# Mutations in a minibinder designed against YbaK

The target was YbaK, a deacylase that removes cysteine from Cys-tRNA(Pro) and Cys-tRNA(Cys). The site comprised a helix near its N-terminus and neighbouring loops, approached by a 64-residue helical minibinder. Nothing was measured in the laboratory: all structures were predicted, and each effect was judged from the computed interface.

Target sequence: MKNNFSETPLLVFLRQQQIAHRLLLQDKPANTIEEAAKLRGIRPCQMVKCILLRDMDNQYALACVPGHLSVDPKKVRAHLGWKRMTCASSEHVWQITGYQTGTVTPLLLKTPLPVLFDPAIQNEQEITISSGHLMAGIAMSSRDLVTLVNPVFTVIHRNNPQ

Starting binder sequence: SFQEFYREFLELLEEKEGGPSLEDLEELLKKFPGIDKKVLQAFFRFWQEQQEEKKKKKKKKKKQ

Predicted starting complex, target first:
């Protein structure tokens, strides 16, 4: 059975760039990373979770970690030399990235901004990112993603759960 | 480039309440001759679906 959603801009981009990828369809929405991984038939550590952070001067950065880890905003601001950071609002997520909350991915960002990858993303040869649609993920090589994104690598995950 | 085309497409969407006209879209394609018309059609269709989802969310919120 095919899903009847329009091809997303990111899927069009990957096809145009001839980047090997697989579409991971799900038949219902997911509320958590664990649920999404289960529906897509992958492990949470293969997912690249992207969080838009904002500091007190309204500077934005995209912090990306494997799905089983959490972003530590203190490590992000320490690396950037920025002020206290919080998660951006849903409205700002759309305005800054061009994606809805829950579909943010580090490619085709509307606004240029720093993209930070936790090194743990490279622990998996194949990873997944959002397609830009809540019902679909994209599996691709971590190497290809890194080449396309050209991120800054720095440890930004929390040491402890929660 | 593809990323520049996409960024300008998004800016065009924000400039026009009610969405871009056919002429607006044709002008965009002229600025980026390496971009297939089918690519623009795919982008516009996706945007229209996102707008319909926003309307559904607003209707759910008002039912409270």
């Amino acid at each position: 059975m095919k899903n009847n959603f329009s091809e997303t801009p990111l899927l069009v981009f990957l096809r145009q760039q001839q980047i090997a990828h697989r579409l991971l369809l799900q038949d219902k929405p997911a509320n958590t990373i664990e649920e999404a991984a289960k529906l897509r038939g992958i492990r949470p550590c293969q997912m690249v979770k992207c969080i838009l952070l904002r500091d007190m001067d309204n500077q934005y950065a995209l912090a990306c970690v494997p799905g089983h880890l959490s972003v530590d905003p203190k490590k992000v601001r320490a690396h950037l030399g920025w002020k206290r950071m919080t998660c951006a609002s849903s409205e700002h997520v759309w305005q800054i990235t061009g994606y809805q909350t829950g579909t943010v991915t580090p490619l085709l960002l509307k606004t240029p901004l720093p993209v930070l990858f936790d090194p743990a993303i490279q622990n998996e040869q194949e990873i997944t990112i959002s397609s830009g649609h809540l019902m679909a993920g994209i599996a691709m090589s971590s190497r290809d993603l890194v080449t396309l994104v050209n991120p800054v690598f720095t440890v930004i995950h929390r040491n402890n759960p929660q | 480039s593809f990323q520049e085309f996409y960024r300008e497409f998004l800016e065009l969407l924000e400039e026009k309440e009610g969405g871009p006209s056919l002429e607006d879209l044709e002008e965009l394609l002229k600025k980026f001759p390496g971009i297939d018309k089918k690519v623009l059609q795919a982008f516009f269709r996706f945007w229209q679906e996102q707008q319909e989802e926003k309307k559904k969310k607003k209707k759910k919120k008002k039912k409270q």

Initially, the binder's first helix lay against target Pro9, Val12, Phe13, Gln16, Leu108 and Lys110, and its third helix against target Ser6, Thr8, Pro9 and Val12. Each mutant was made from the working design, the best binder up to that point, and compared with it.

## 1. Position 3

With glycine in place of binder Gln3, the predicted affinity was lower. The glutamine had rested on target Leu108, whereas the mutant could not be placed confidently. Glycine offers no side chain for packing and also destabilizes helices, either of which may have mattered.

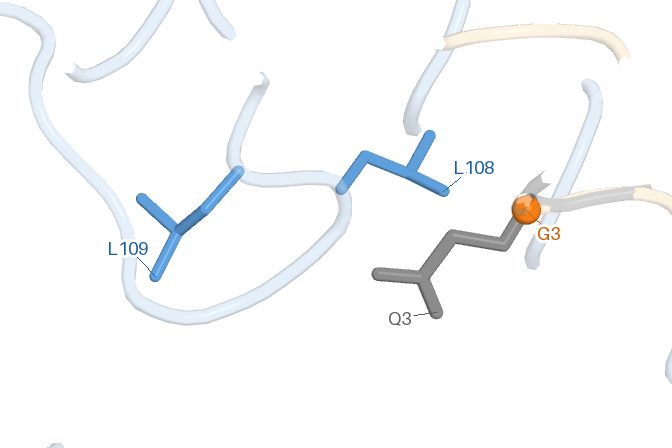
Glycine in place of Gln3 near target Leu108 and Leu109, with the old side chain gray, the new residue orange and target residues blue. These views use one predicted model apiece and draw its polar contacts as dashes; a bond that most other predictions lack is treated as absent in the text.

## 2. Position 2

The mutant with valine in place of Phe2 was predicted to be a worse binder than the working design. The ring had covered target Val12, Phe13, Gln16 and Leu108, and no reliable complex emerged without it. Valine was probably too short for this largely hydrophobic patch.

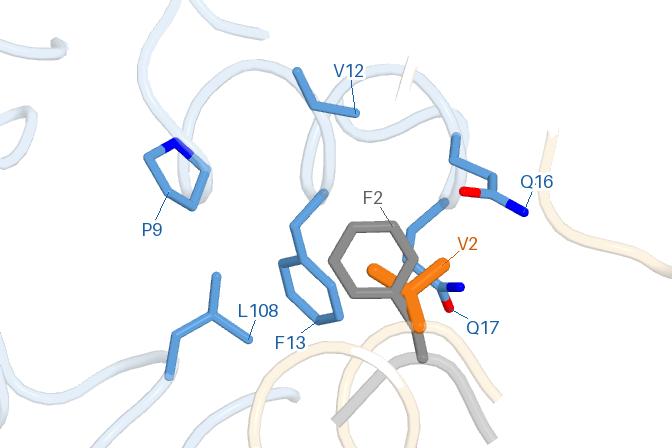
Valine in place of Phe2, beside target Val12, Phe13, Gln16 and Leu108.

## 3. Position 43

Lysine in place of Phe43 was computed to be strongly negative for binding. The phenylalanine, in the third helix, had packed against target Pro9 and Val12; the mutant's position was uncertain. Burying a charge against these nonpolar residues would be expected to be costly.

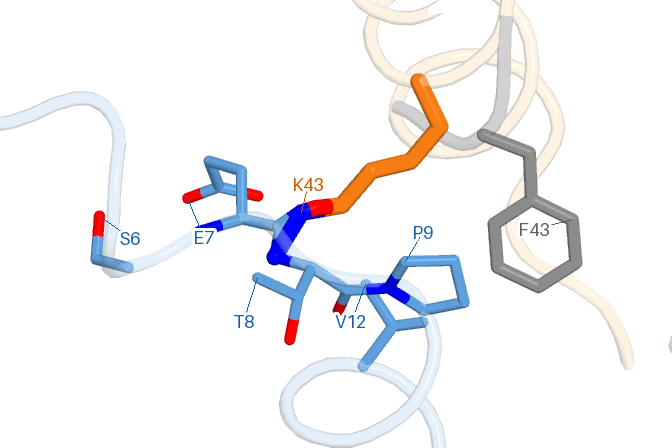
Lysine in place of Phe43, beside target Pro9 and Val12.

## 4. Positions 2 and 32

With leucine in place of Phe2 and tyrosine in place of Phe32, predicted affinity was essentially unchanged. Leu2 retained target Phe13 and Gln16 but lost Val12 and Leu108, while loop position 32 made no lasting contact before or after. Leucine apparently reached far enough to stand in for the ring. Neither mutation was retained.

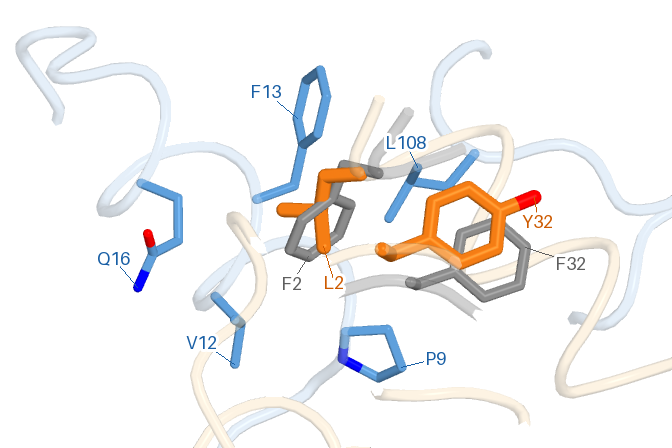
Leucine in place of Phe2 and tyrosine in place of Phe32, with target Val12, Phe13, Gln16 and Leu108.

## 5. Positions 36 and 42

All told, the mutant with serine in place of Asp36 and isoleucine in place of Ala42 was predicted to bind about as before. Loop position 36 stayed free of the target. Ile42 packed against target Glu7 and Val12, which alanine had only grazed. Binder Phe46 and Gln50 reached target Gly132 and Trp94, respectively, while binder Glu49 lost its packing on target Ser6. The added contacts brought no clear gain, and the starting design was kept.

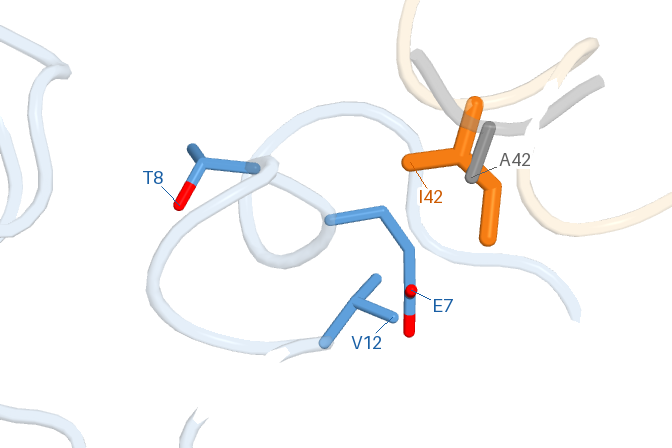
Isoleucine in place of Ala42, beside target Glu7, Thr8 and Val12.

## 6. Positions 46 and 49

Lysine in place of Phe46 and arginine in place of Glu49 yielded a binder predicted to grip the target far less firmly. Phe46 had covered target Thr8 and Pro9, and Glu49 had hydrogen-bonded to target Ser6. No dependable binding geometry remained, and either the lost ring or the reversed charge could have been responsible.

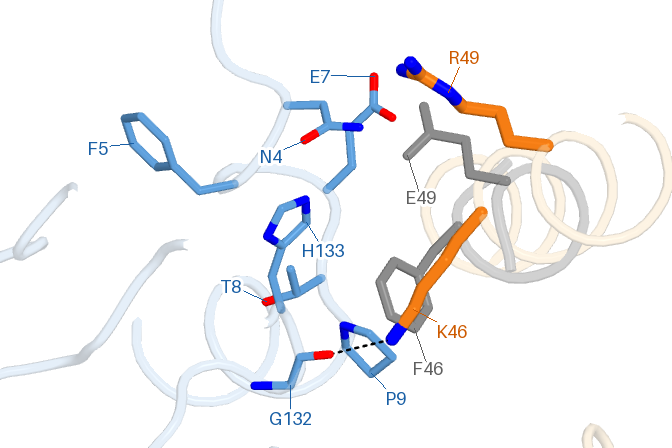
Lysine in place of Phe46 and arginine in place of Glu49, with target Glu7, Thr8, Pro9 and Gly132.

## 7. Positions 2, 10, 45 and 49

With tyrosine in place of Phe2, valine in place of Leu10, aspartate in place of Arg45 and glutamine in place of Glu49, the predicted affinity was lower. Besides the patch under Phe2, the mutations affected Leu10's packing on target Lys110 and the contacts of Arg45 and Glu49 with target Ser6. The mutant was not placed reliably, leaving the cause unresolved.

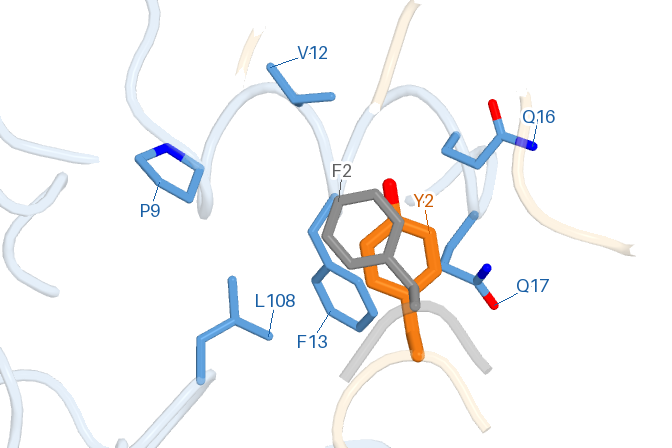
Tyrosine in place of Phe2, beside target Val12, Phe13, Gln16 and Leu108.

## 8. Positions 6 and 46

The mutant with arginine in place of Tyr6 and histidine in place of Phe46 was predicted to be a much worse binder. Both original rings had lain against target Pro9, with Tyr6 also meeting target Leu108. The modelled complex became uncertain, plausibly because more polar side chains suited these nonpolar surfaces poorly.

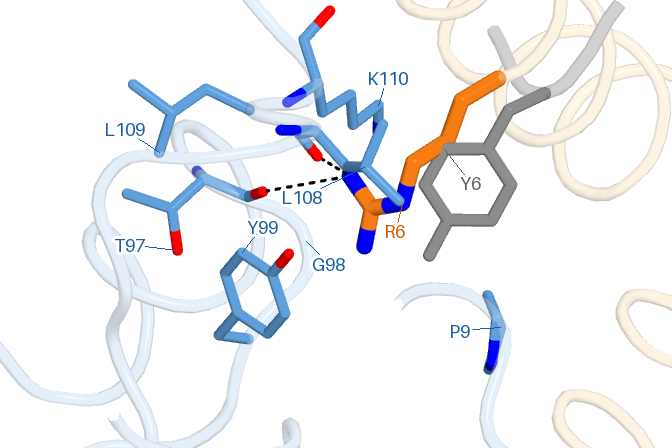
Arginine in place of Tyr6, beside target Pro9, Leu108 and Lys110.

## 9. Positions 2, 14, 45 and 49

Histidine in place of Phe2, arginine in place of Glu14, lysine in place of Arg45 and valine in place of Glu49 were together computed to be strongly negative for binding. Glu14 had formed a salt bridge with target Lys110, which arginine might instead repel. Position 2 also became more polar, and position 49 lost the carboxylate facing target Ser6. Without a trustworthy complex, these effects could not be separated.

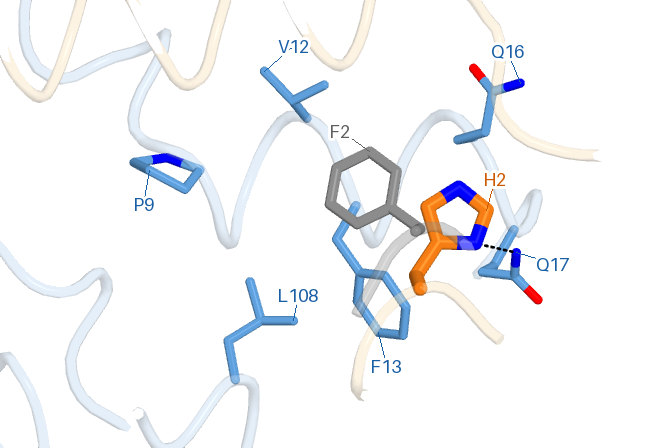
Histidine in place of Phe2, beside target Val12, Phe13, Gln16 and Leu108.

## 10. Positions 42 and 46

With isoleucine in place of Ala42 and tyrosine in place of Phe46, predicted affinity improved. Ile42 again met target Glu7 and Val12. Tyr46 preserved the packing on target Thr8 and Pro9, and also lay against target Gly132 and hydrogen-bonded to its backbone. Binder Gln50 engaged target Trp94 and Gln100, although binder Phe43 and Glu49 stopped packing on target Val12 and Ser6, respectively.

Because Ile42 had brought no gain in mutant 5, the tyrosine hydroxyl was the likelier contributor, though it was never tested alone. This mutant became the working design.

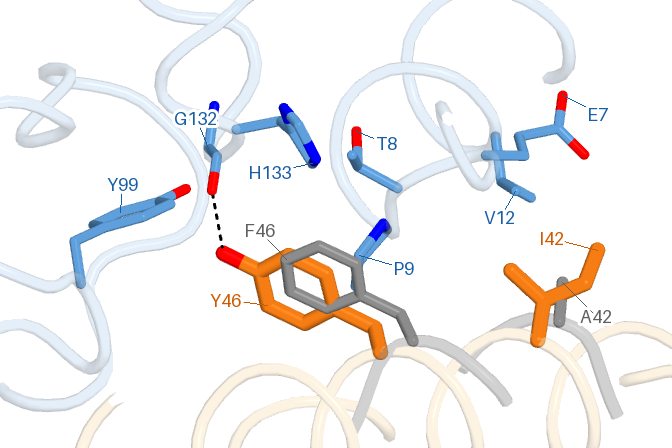
Tyrosine in place of Phe46 and isoleucine in place of Ala42, with target Glu7, Thr8, Pro9, Val12 and Gly132.

## 11. Positions 3, 46, 50 and 51

All told, the mutant with valine in place of Gln3, glutamate in place of Tyr46, tryptophan in place of Gln50 and isoleucine in place of Gln51 was predicted to bind much more weakly. It had no well-defined placement. Gln3 and Gln51 had made only marginal contact, so losing the Tyr46 ring or crowding target Trp94 at position 50 seemed likelier causes.

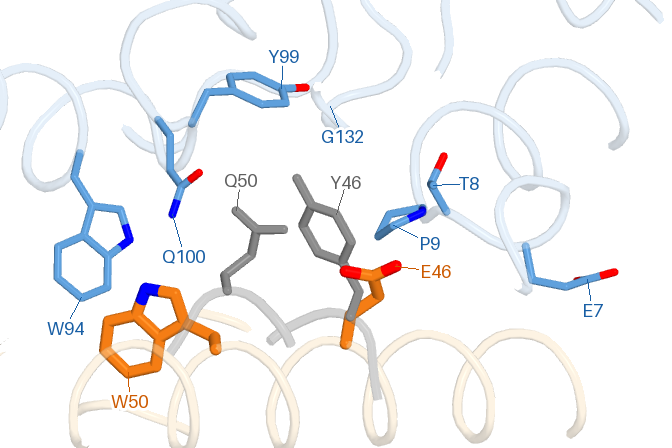
Glutamate in place of Tyr46 and tryptophan in place of Gln50, with target Pro9, Trp94, Gln100 and Gly132.

## 12. Positions 2, 49, 50 and 54

Isoleucine in place of Phe2, serine in place of Glu49, valine in place of Gln50 and threonine in place of Lys54 yielded a binder predicted to grip less firmly. Ile2 held only target Phe13 and Gln16, and Ser49 lost the hydrogen bond to target Ser6. Val50 packed on target Trp94 and Gln100 without the former hydrogen bond, while Thr54 no longer reached Trp94. Binder Phe43 regained target Val12, but the smaller side chains apparently gave up more than this restored.

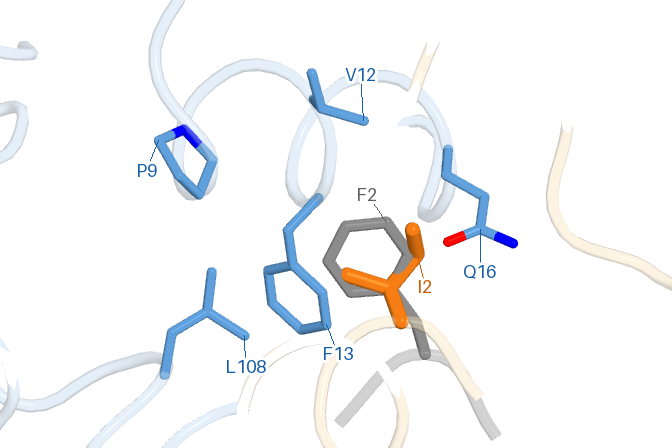
Isoleucine in place of Phe2, beside target Val12, Phe13, Gln16 and Leu108.

## 13. Positions 46, 50, 51 and 57

With valine in place of Tyr46, asparagine in place of Gln50, methionine in place of Gln51 and glutamine in place of Lys57, the predicted affinity was far lower. No convincing complex was obtained. Positions 51 and 57 had scarcely met the target, so shortening the side chains that reached target Gly132 and Trp94 was the more plausible explanation.

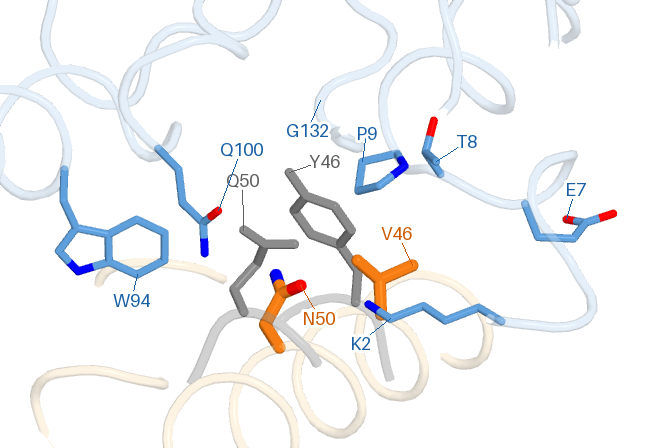
Valine in place of Tyr46 and asparagine in place of Gln50, with target Pro9, Trp94, Gln100 and Gly132.

## 14. Position 3

The mutant with leucine in place of Gln3 was predicted to be a better binder than the working design. The glutamine had by then only brushed target Phe13 and Leu108, whereas leucine packed against Leu108. A nonpolar, helix-favoring side chain probably suited this edge of the hydrophobic patch. The mutation was carried forward.

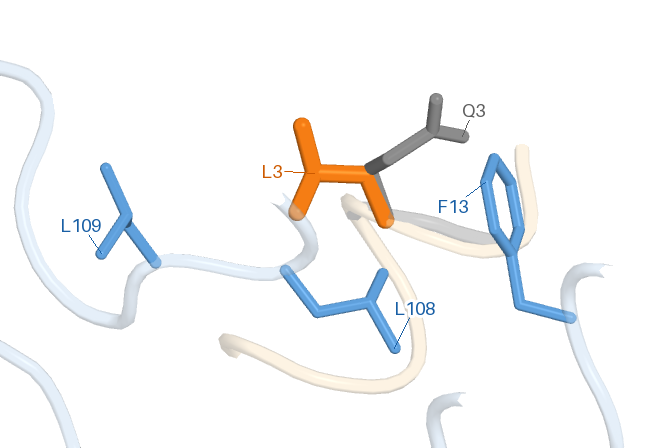
Leucine in place of Gln3, beside target Phe13, Leu108 and Leu109.

## 15. Positions 2, 51, 53 and 54

Leucine in place of Phe2, tyrosine in place of Gln51, isoleucine in place of Glu53 and tyrosine in place of Lys54 were together computed to be positive for binding. Leu2 kept target Val12, Phe13 and Gln16 but released Leu108, and binder Phe43 regained Val12. Tyr51 and Ile53 turned glancing contacts into packing on target Trp94 and Gln100, respectively. Tyr54 lay against target Glu91 as well as Trp94.

Fuller coverage around the tryptophan may have explained the gain, but no mutation was isolated. All four entered the working design.

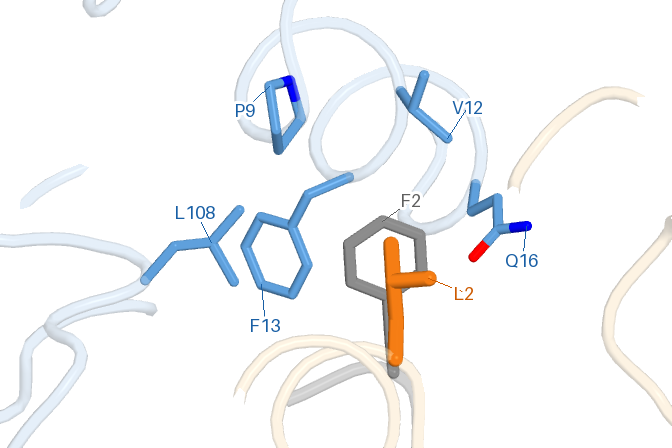
Leucine in place of Phe2, beside target Val12, Phe13, Gln16 and Leu108.

## 16. Positions 2, 3, 43 and 50

With alanine in place of Leu2, glutamine in place of Leu3, histidine in place of Phe43 and asparagine in place of Gln50, predicted affinity was sharply reduced. The original residues had covered the hydrophobic surface from target Pro9 to Leu108 and hydrogen-bonded to target Gln100. Smaller or more polar replacements probably weakened several anchors at once, and the mutant's placement was unreliable.

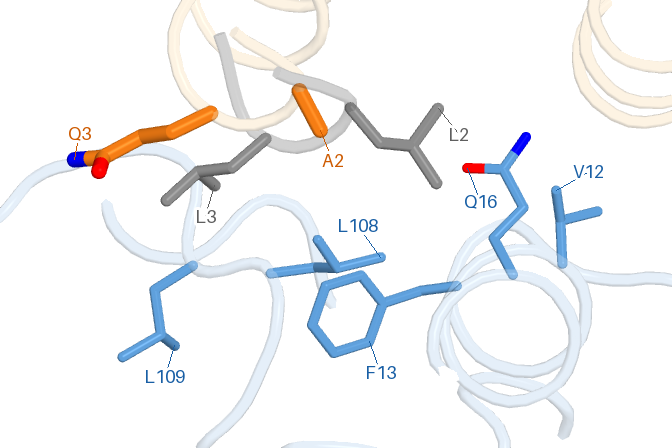
Glutamine in place of Leu3 and alanine in place of Leu2, overlaid on the earlier design's pose, with target Val12, Phe13, Gln16 and Leu108.

## 17. Position 11

All told, the mutant with aspartate in place of Glu11 was predicted to bind much as before. The glutamate had made no persistent contact, and aspartate only skimmed target Lys110, consistent with a conservative change at the interface rim. It was not retained.

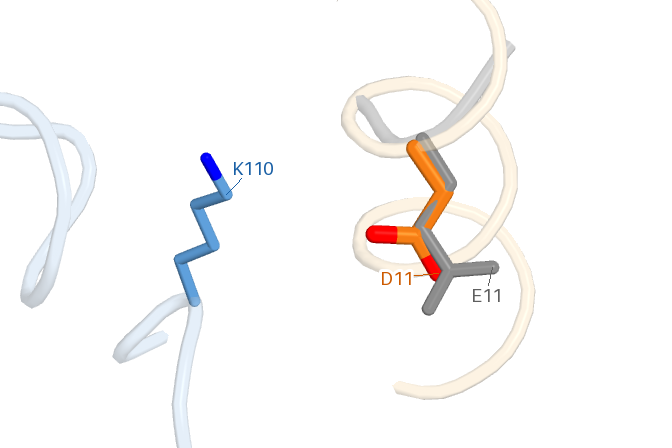
Aspartate in place of Glu11, near target Lys110.

## The resulting design and what the target favored

Mutant 15 was the best overall, with a confidently modelled interface and far better predicted binding than the start. It carried the new residues Leu2, Leu3, Ile42, Tyr46, Tyr51, Ile53 and Tyr54.

Final binder sequence: SLLEFYREFLELLEEKEGGPSLEDLEELLKKFPGIDKKVLQIFFRYWQEQYEIYKKKKKKKKKQ

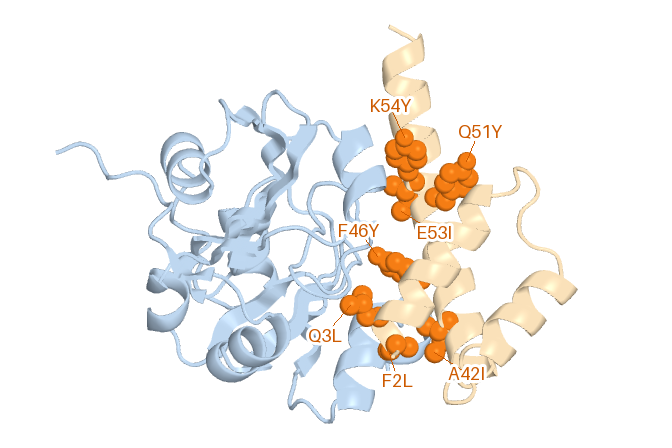
The final complex, with the target pale blue, the binder pale orange and side chains differing from the start as orange spheres.

The predictions favored hydrophobic coverage of target Pro9, Val12, Phe13 and Leu108. In the binder, this came from leucine or phenylalanine at position 2, leucine at 3, and the rings of Tyr6 and Phe43, with Val39 and Ile42 alongside. Tyrosine suited position 46, where it combined packing on target Pro9 with a hydrogen bond to the Gly132 backbone.

The favored design also surrounded target Trp94 with binder Trp47, Gln50, Tyr51 and Tyr54, and met target Gln100 with Ile53 and hydrogen bonds from Gln50. At the rim, binder Arg7, Leu10 and Glu14 engaged target Lys110, while binder Lys58 and Lys61 reached target Glu91 and Ser90, respectively. Most of these contacts were not tested individually.

The predictions argued against valine at binder position 2, glycine at 3 and lysine at 43. Combined mutants further suggested avoiding arginine at 6, a reversed charge at 14, charged, small or more polar replacements for the ring at 46, and a shorter side chain at 50.